Q: A tryptophan sits among hydrophobic strand residues, close to a charged helix. What protein is this, and what binds it in the model?

A: The target is a SnoaL-like domain-containing protein from Pseudomonadota, and the binder is an antibody Fv. All structures and binding effects here are computed, not measured.

Q: I take the target to be: MGTPQKGRVAARDHVIKVFVGAVPNLKWEMISKPLVNKDGIAFQWHFSGTNTGAWSAETPATGKPLSFEGVSFVRIHKGKITYQGDYYDALGFNKQLGW

The starting binder is: VH: QVQLQESGPGLVKPSETLSLTCTVSGGSVTNVDYFWGWIRQPPGKGLEWIGSILGRGLTFYNPSLKSRVTISVDTSKNQFSLKMNSMTAADTAVYYCARGRRLGSFHILLLAGLYFDYWGQGTLVTVSS VL: QSALTQPPSVSGAPGQRVAISCTGSSAVNLELVAVHWYQQLPRTAPKLLIYGNDERPSGVPDRFSGSQSGTSASLVITGLQPEDEADYFCQSFDLINNRIVFGTGTKVTVL

How are residues named?

A: Numbering is sequential along each chain. Binder residues are marked heavy or light, and unmarked ones are the target's.

Q: The first trial is heavy S105F/H107Y/L109M. The serine touches V9, the histidine hydrogen-bonds to S72 and D86, and the leucine lies against W28, M30 and F43. How does recognition change?

A: Predicted recognition worsens. The phenylalanine spreads along the helix, the methionine leaves M30, and the tyrosine packs on W28 without the hydrogen bonds. A larger ring may fit this partly polar spot poorly.

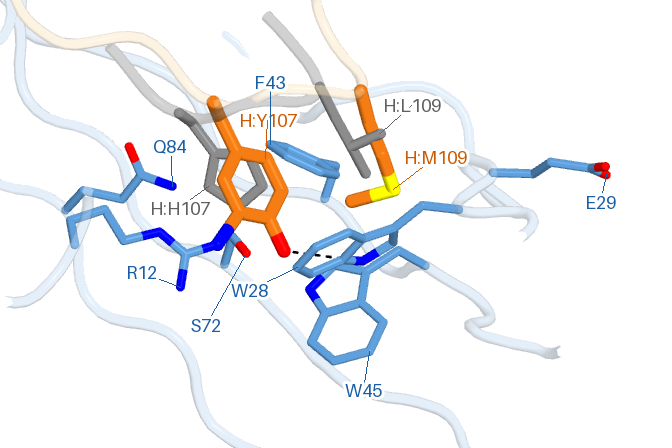
Heavy H107Y/L109M near W28, F43 and Q84, with old side chains gray, new ones orange and target residues blue, as in all close-ups. Each close-up shows one of several predicted models, with close polar atoms joined by dashes; the text follows the consensus of the predictions, so the two can differ.

Q: Is heavy H107A/I108M/L109I tolerated? The original isoleucine rests on I16 and W28, between the same histidine and leucine.

A: Yes, with computed affinity about unchanged. The methionine and new isoleucine keep similar packing, while the alanine only grazes I81 and Q84. The histidine's hydrogen bonds seem dispensable in this combination.

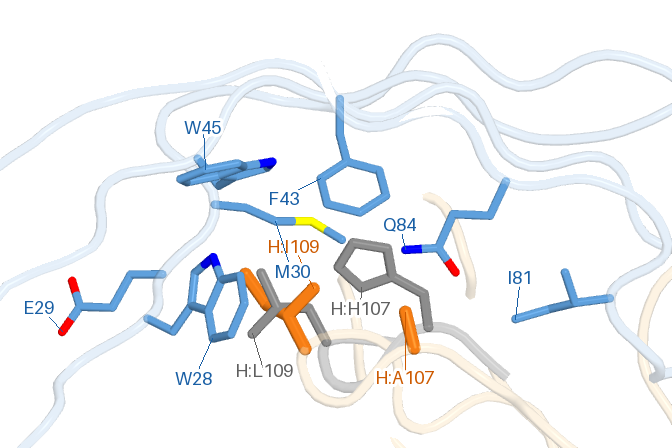
Heavy L109I/H107A near W28, F43 and Q84.

Q: Would heavy V32L/F35L/A112L be a step backward? Only the valine has steady contacts, with K17 and V20.

A: No, a predicted step forward, and it becomes the current lead. Heavy L32 keeps those partners and heavy L35 makes no steady contact. Heavy L112, in CDR-H3, reaches I76 and I81, and covering that hydrophobic patch probably helps.

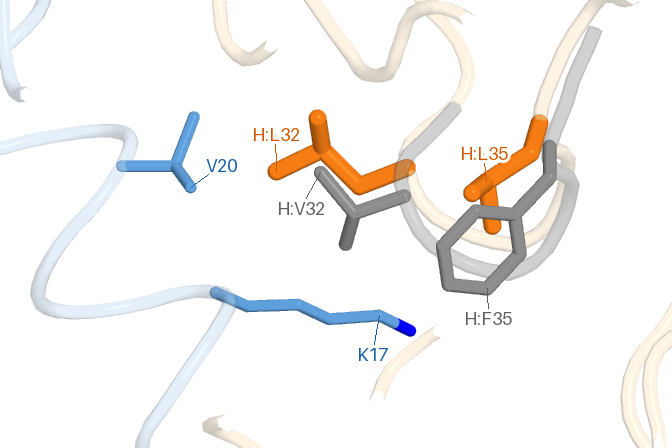
Heavy V32L/F35L, with K17 and V20.

Q: Classify heavy L103F/S105R with light L32P. Heavy L103 touches G79 and heavy S105 touches D13. Light L32 lies along K38 to G40 and I76, with backbone hydrogen bonds to K78 and G79.

A: Modelled binding decreases. The phenylalanine shifts to K80, the arginine merely brushes V9, and the proline keeps only I76 and G79. Proline lacks a backbone NH, which may matter where backbones pair.

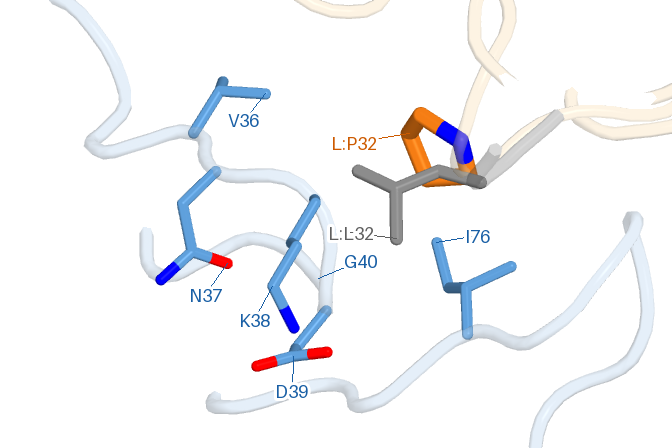
Light L32P beside K38, D39 and I76.

Q: What does heavy L32Y/L109I/L110V do to recognition? These leucines touch, respectively, K17 and V20, F43 and V74, and I16.

A: It worsens in the prediction. The tyrosine and isoleucine keep their partners, but the valine loses steady contact and heavy H107 lets go of D86. The loop may sit less snugly.

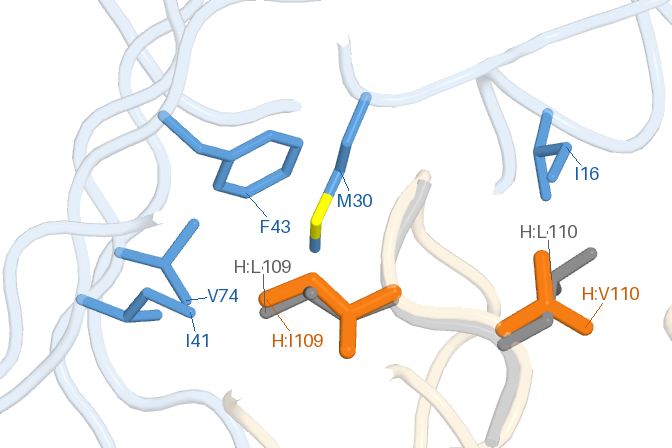
Heavy L109I/L110V near I16, F43 and V74.

Q: Is heavy L109G with light F93T tolerated? The leucine packs against F43 and V74, while the phenylalanine has no steady target contact.

A: Yes, predicted affinity even improves, making this the current lead. The glycine just skims W28, and the threonine stays off the target. Heavy F106 gains a backbone hydrogen bond to D13 and packs on I16, so glycine may let the loop resettle.

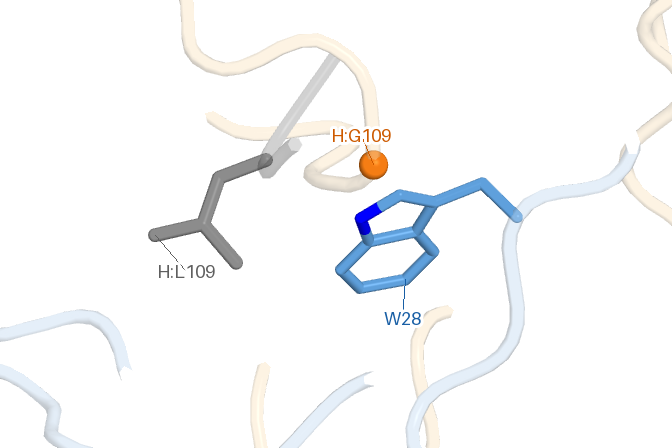
Heavy L109G near W28, with the old binder laid onto the new pose.

Q: Would heavy H107I/L112Y set the binder back? The histidine sits on W28, F43 and Q84, bonding to S72 and D86. The leucine covers I76, G79 and I81.

A: Yes, computed binding worsens. The tyrosine adds hydrogen bonds to the backbone of G79 and K80, but the isoleucine cannot form the histidine's. Placing hydrophobic bulk beside unpaired polar groups may be the cost.

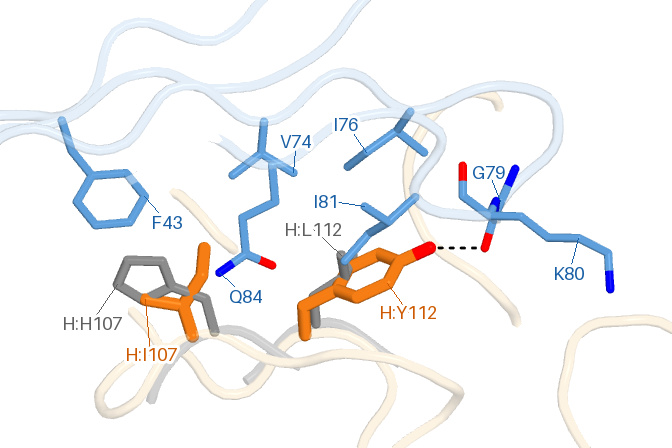
Heavy H107I/L112Y near F43, I76 and Q84.

Q: Classify heavy L32W/G104R/G109W. The leucine touches K17 and V20, and the glycines graze D13 and W28 respectively.

A: Predicted binding falls sharply. Heavy W32 loses V20, the arginine finds no steady partner, and heavy W109 lies across W28 to M30. Heavy F106's bond to D13 and heavy D33's salt bridge with K17 vanish, suggesting that bulk displaces the loops.

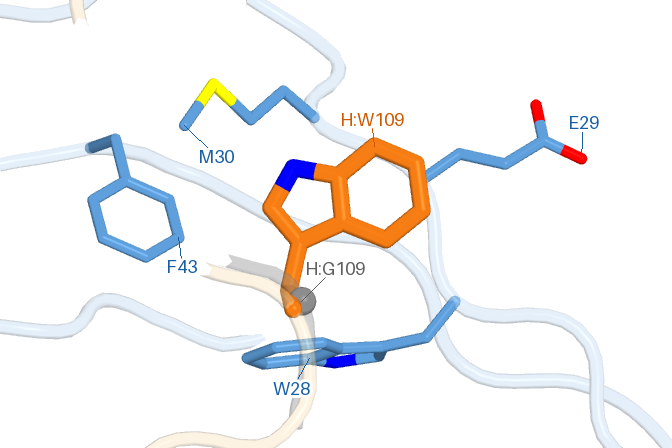
Heavy G109W against W28, E29 and M30.

Q: How does heavy G109I/L110V alter recognition? The glycine skims W28, and the leucine now rests on I41 and F43.

A: Modelled recognition is about unchanged. The isoleucine packs on W28 and F43, and the valine keeps the leucine's partners. Heavy F106 leaves I16, so gains and losses may cancel.

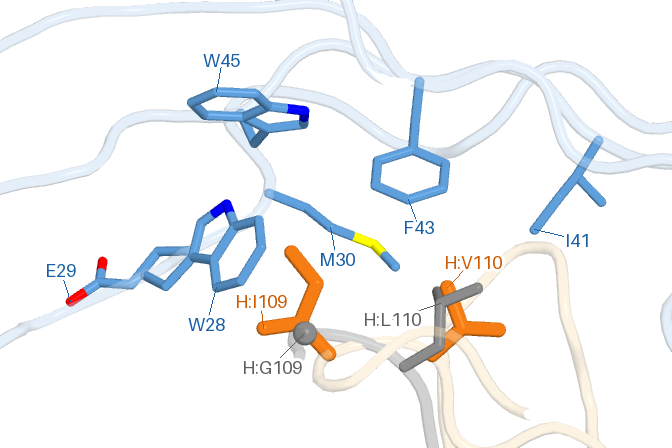
Heavy L110V/G109I near W28, I41 and F43.

Q: Does affinity survive heavy G57S/F106R with light R99Q? Only the phenylalanine has steady contacts, at D13 and I16.

A: Yes, it is predicted to rise, and this becomes the current lead. Heavy R106 forms a salt bridge with D13. Heavy S57, in CDR-H2, hydrogen-bonds to the backbone of P24 and L26, while the glutamine stays clear. Either new polar anchor could explain the gain.

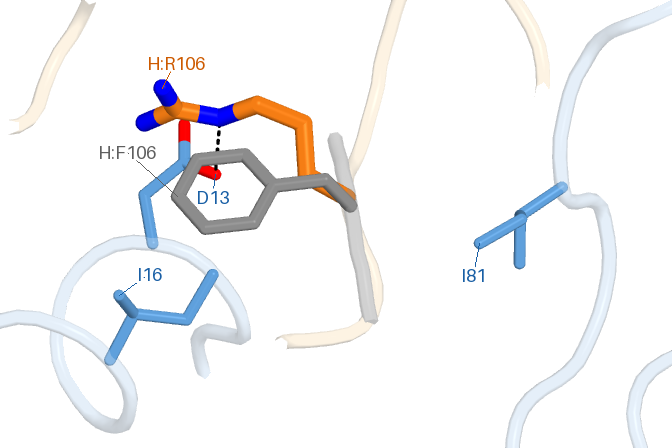
Heavy F106R near D13, I16 and I81.

Q: Would heavy R106A/G109L be a step backward? The arginine pairs with D13, and the glycine hardly meets W28.

A: Yes, a large one in the model. The alanine touches I81, and the leucine packs on I41, F43 and V74, while heavy L110 loses I41. Heavy R102 takes over D13, but apparently cannot make up for the lost arginine and rearranged loop.

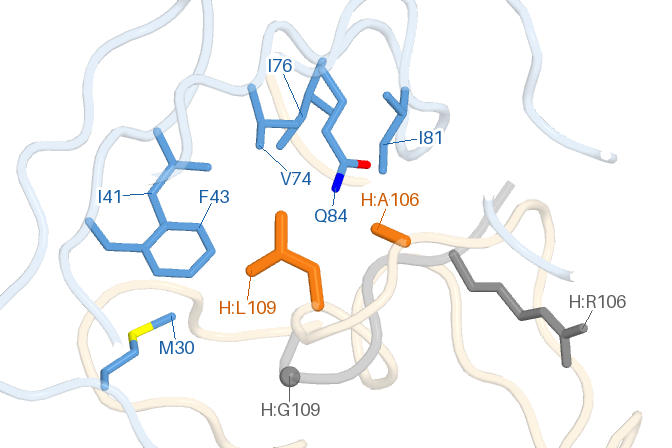
Heavy R106A/G109L near I41, F43 and I81.

Q: Classify heavy I108M with light N53L. The isoleucine contacts I16 and W28, and the asparagine brushes K78.

A: Essentially unchanged, by prediction. The methionine also reaches F19 and F47, and the leucine packs on K78. The extra contact brings no evident benefit.

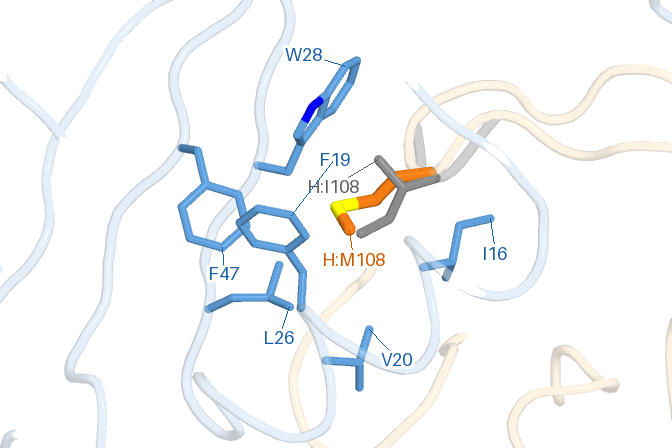
Heavy I108M among I16, F19, W28 and F47.

Q: How is recognition affected by heavy H107L with light N97D? The histidine hydrogen-bonds to S72 and D86, and the asparagine to K33.

A: Computed recognition worsens. The aspartate forms a salt bridge with K33, but the leucine keeps only packing on F43 and Q84. Again, a bulky nonpolar group may be unwelcome beside D86.

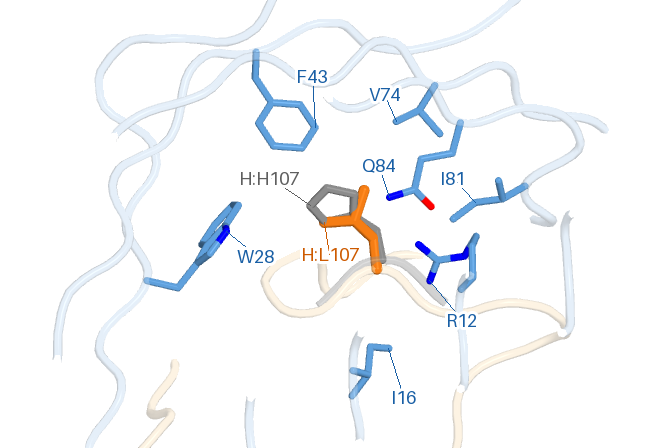
Heavy H107L near W28, F43 and Q84.

Q: Is heavy S57H/G109W/L112I tolerated? The serine bonds to P24 and L26, the glycine grazes W28, and the leucine covers I76, G79 and I81.

A: No, much predicted affinity is lost. The isoleucine keeps its contacts, the histidine packs on P24 and N25 without hydrogen bonds, and the tryptophan meets W28 and M30. Both designs with heavy W109 fare badly, hinting at too little room.

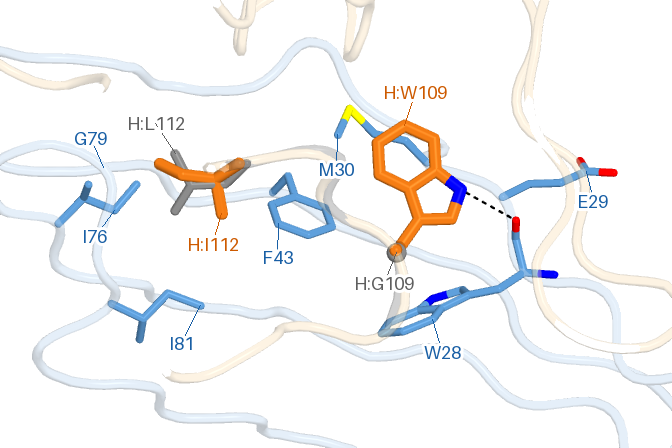
Heavy L112I/G109W near W28, M30 and I76.

Q: Would heavy D33Y/S105A with light A34V lose ground? The serine hydrogen-bonds to R12. The aspartate brushes K17, and the alanine K78 and G79.

A: No, the prediction is more like standing still. The tyrosine has no steady contact, and the other new side chains only graze the target. The bond to R12 appears expendable.

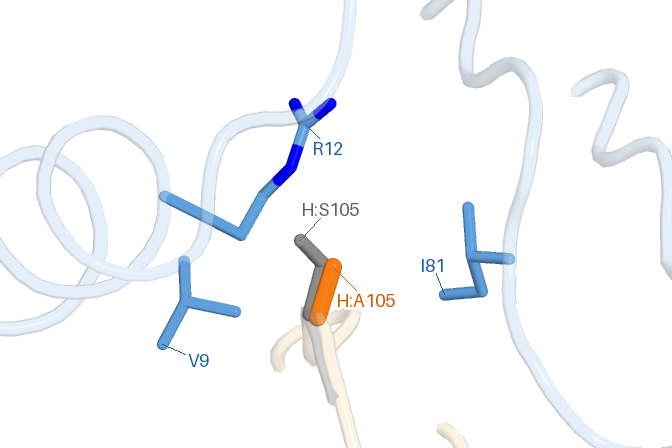
Heavy S105A near V9, R12 and I81.

Q: Classify heavy S57G/R106E with light I96V. The serine holds P24 and L26, the arginine D13, and the isoleucine V36.

A: Expected binding decreases. The valine keeps V36, but the serine's hydrogen bonds and the salt bridge go. Glutamate is probably also repelled by D13.

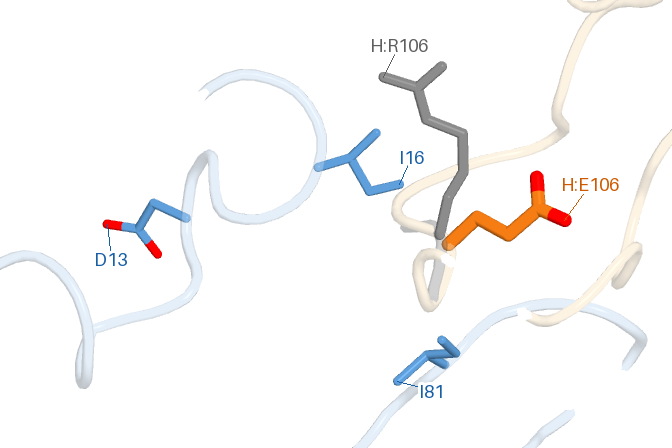
Heavy R106E near D13, I16 and I81.

Q: How does heavy L103Y with light L32T alter recognition? The heavy leucine skims G79 and K80. The light one touches D39 and I76, with a backbone bond to G79.

A: Predicted recognition stays about level. The tyrosine packs on G79 and K80. The threonine keeps I76 and G79 and hydrogen-bonds to the backbone of K38, so this position apparently need not be wholly hydrophobic.

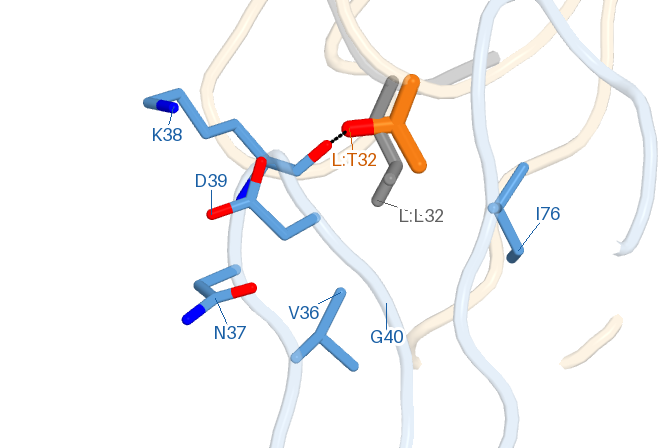
Light L32T beside K38, D39 and I76.

Q: Is heavy L54S/S57V with light L32M tolerated? Heavy L54 grazes I16, heavy S57 bonds to P24 and L26, and light L32 meets D39, I76 and G79.

A: No, modelled affinity drops. Heavy S54 loses contact, and the valine packs on N25 and L26 without hydrogen bonds. The methionine keeps I76 and G79, but heavy R106 loses its salt bridge. Weaker polar anchoring is the likely cause.

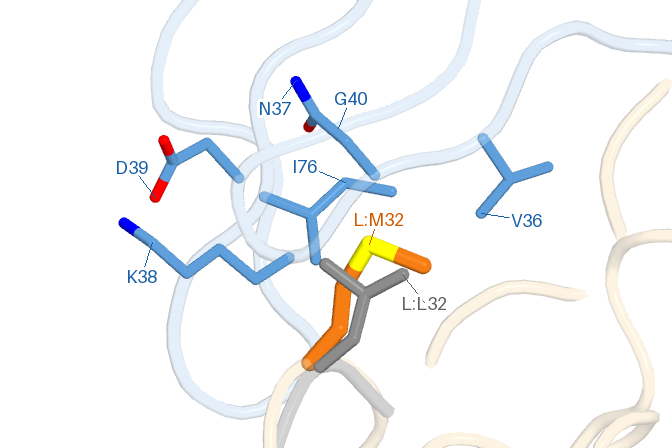
Light L32M beside D39, G40 and I76.

Q: Which design is best overall?

A: The one carrying heavy V32L/F35L/G57S/F106R/L109G/A112L and light F93T/R99Q, predicted to bind far better than the start: VH: QVQLQESGPGLVKPSETLSLTCTVSGGSVTNLDYLWGWIRQPPGKGLEWIGSILGRSLTFYNPSLKSRVTISVDTSKNQFSLKMNSMTAADTAVYYCARGRRLGSRHIGLLLGLYFDYWGQGTLVTVSS VL: QSALTQPPSVSGAPGQRVAISCTGSSAVNLELVAVHWYQQLPRTAPKLLIYGNDERPSGVPDRFSGSQSGTSASLVITGLQPEDEADYFCQSTDLINNQIVFGTGTKVTVL

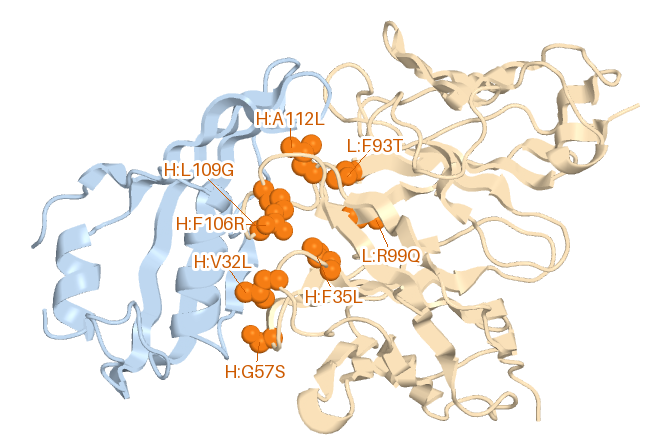
The final complex, with the target pale blue, the binder pale orange and changed side chains as orange spheres.

Q: What does this target want from a binder?

A: The swaps come in groups, so individual roles are inferred. The predictions favor a hydrophobic CDR-H3 surface, with heavy I108 on I16 and W28, heavy L110 on I41, F43 and V74, and heavy L112 on I76 and I81. Heavy L32 and L58 add packing at V20 and W28.

They also favor polar anchors: heavy R106 against D13, heavy S57 against the P24 to L26 backbone, heavy H107 at S72 and D86, and light L32's backbone against G79. Glycine suits heavy 109, although isoleucine can be accommodated.

They disfavor tryptophan at heavy 109, bulky replacements at heavy 107, losing the serine at heavy 57, alanine or glutamate at heavy 106, and proline at light 32.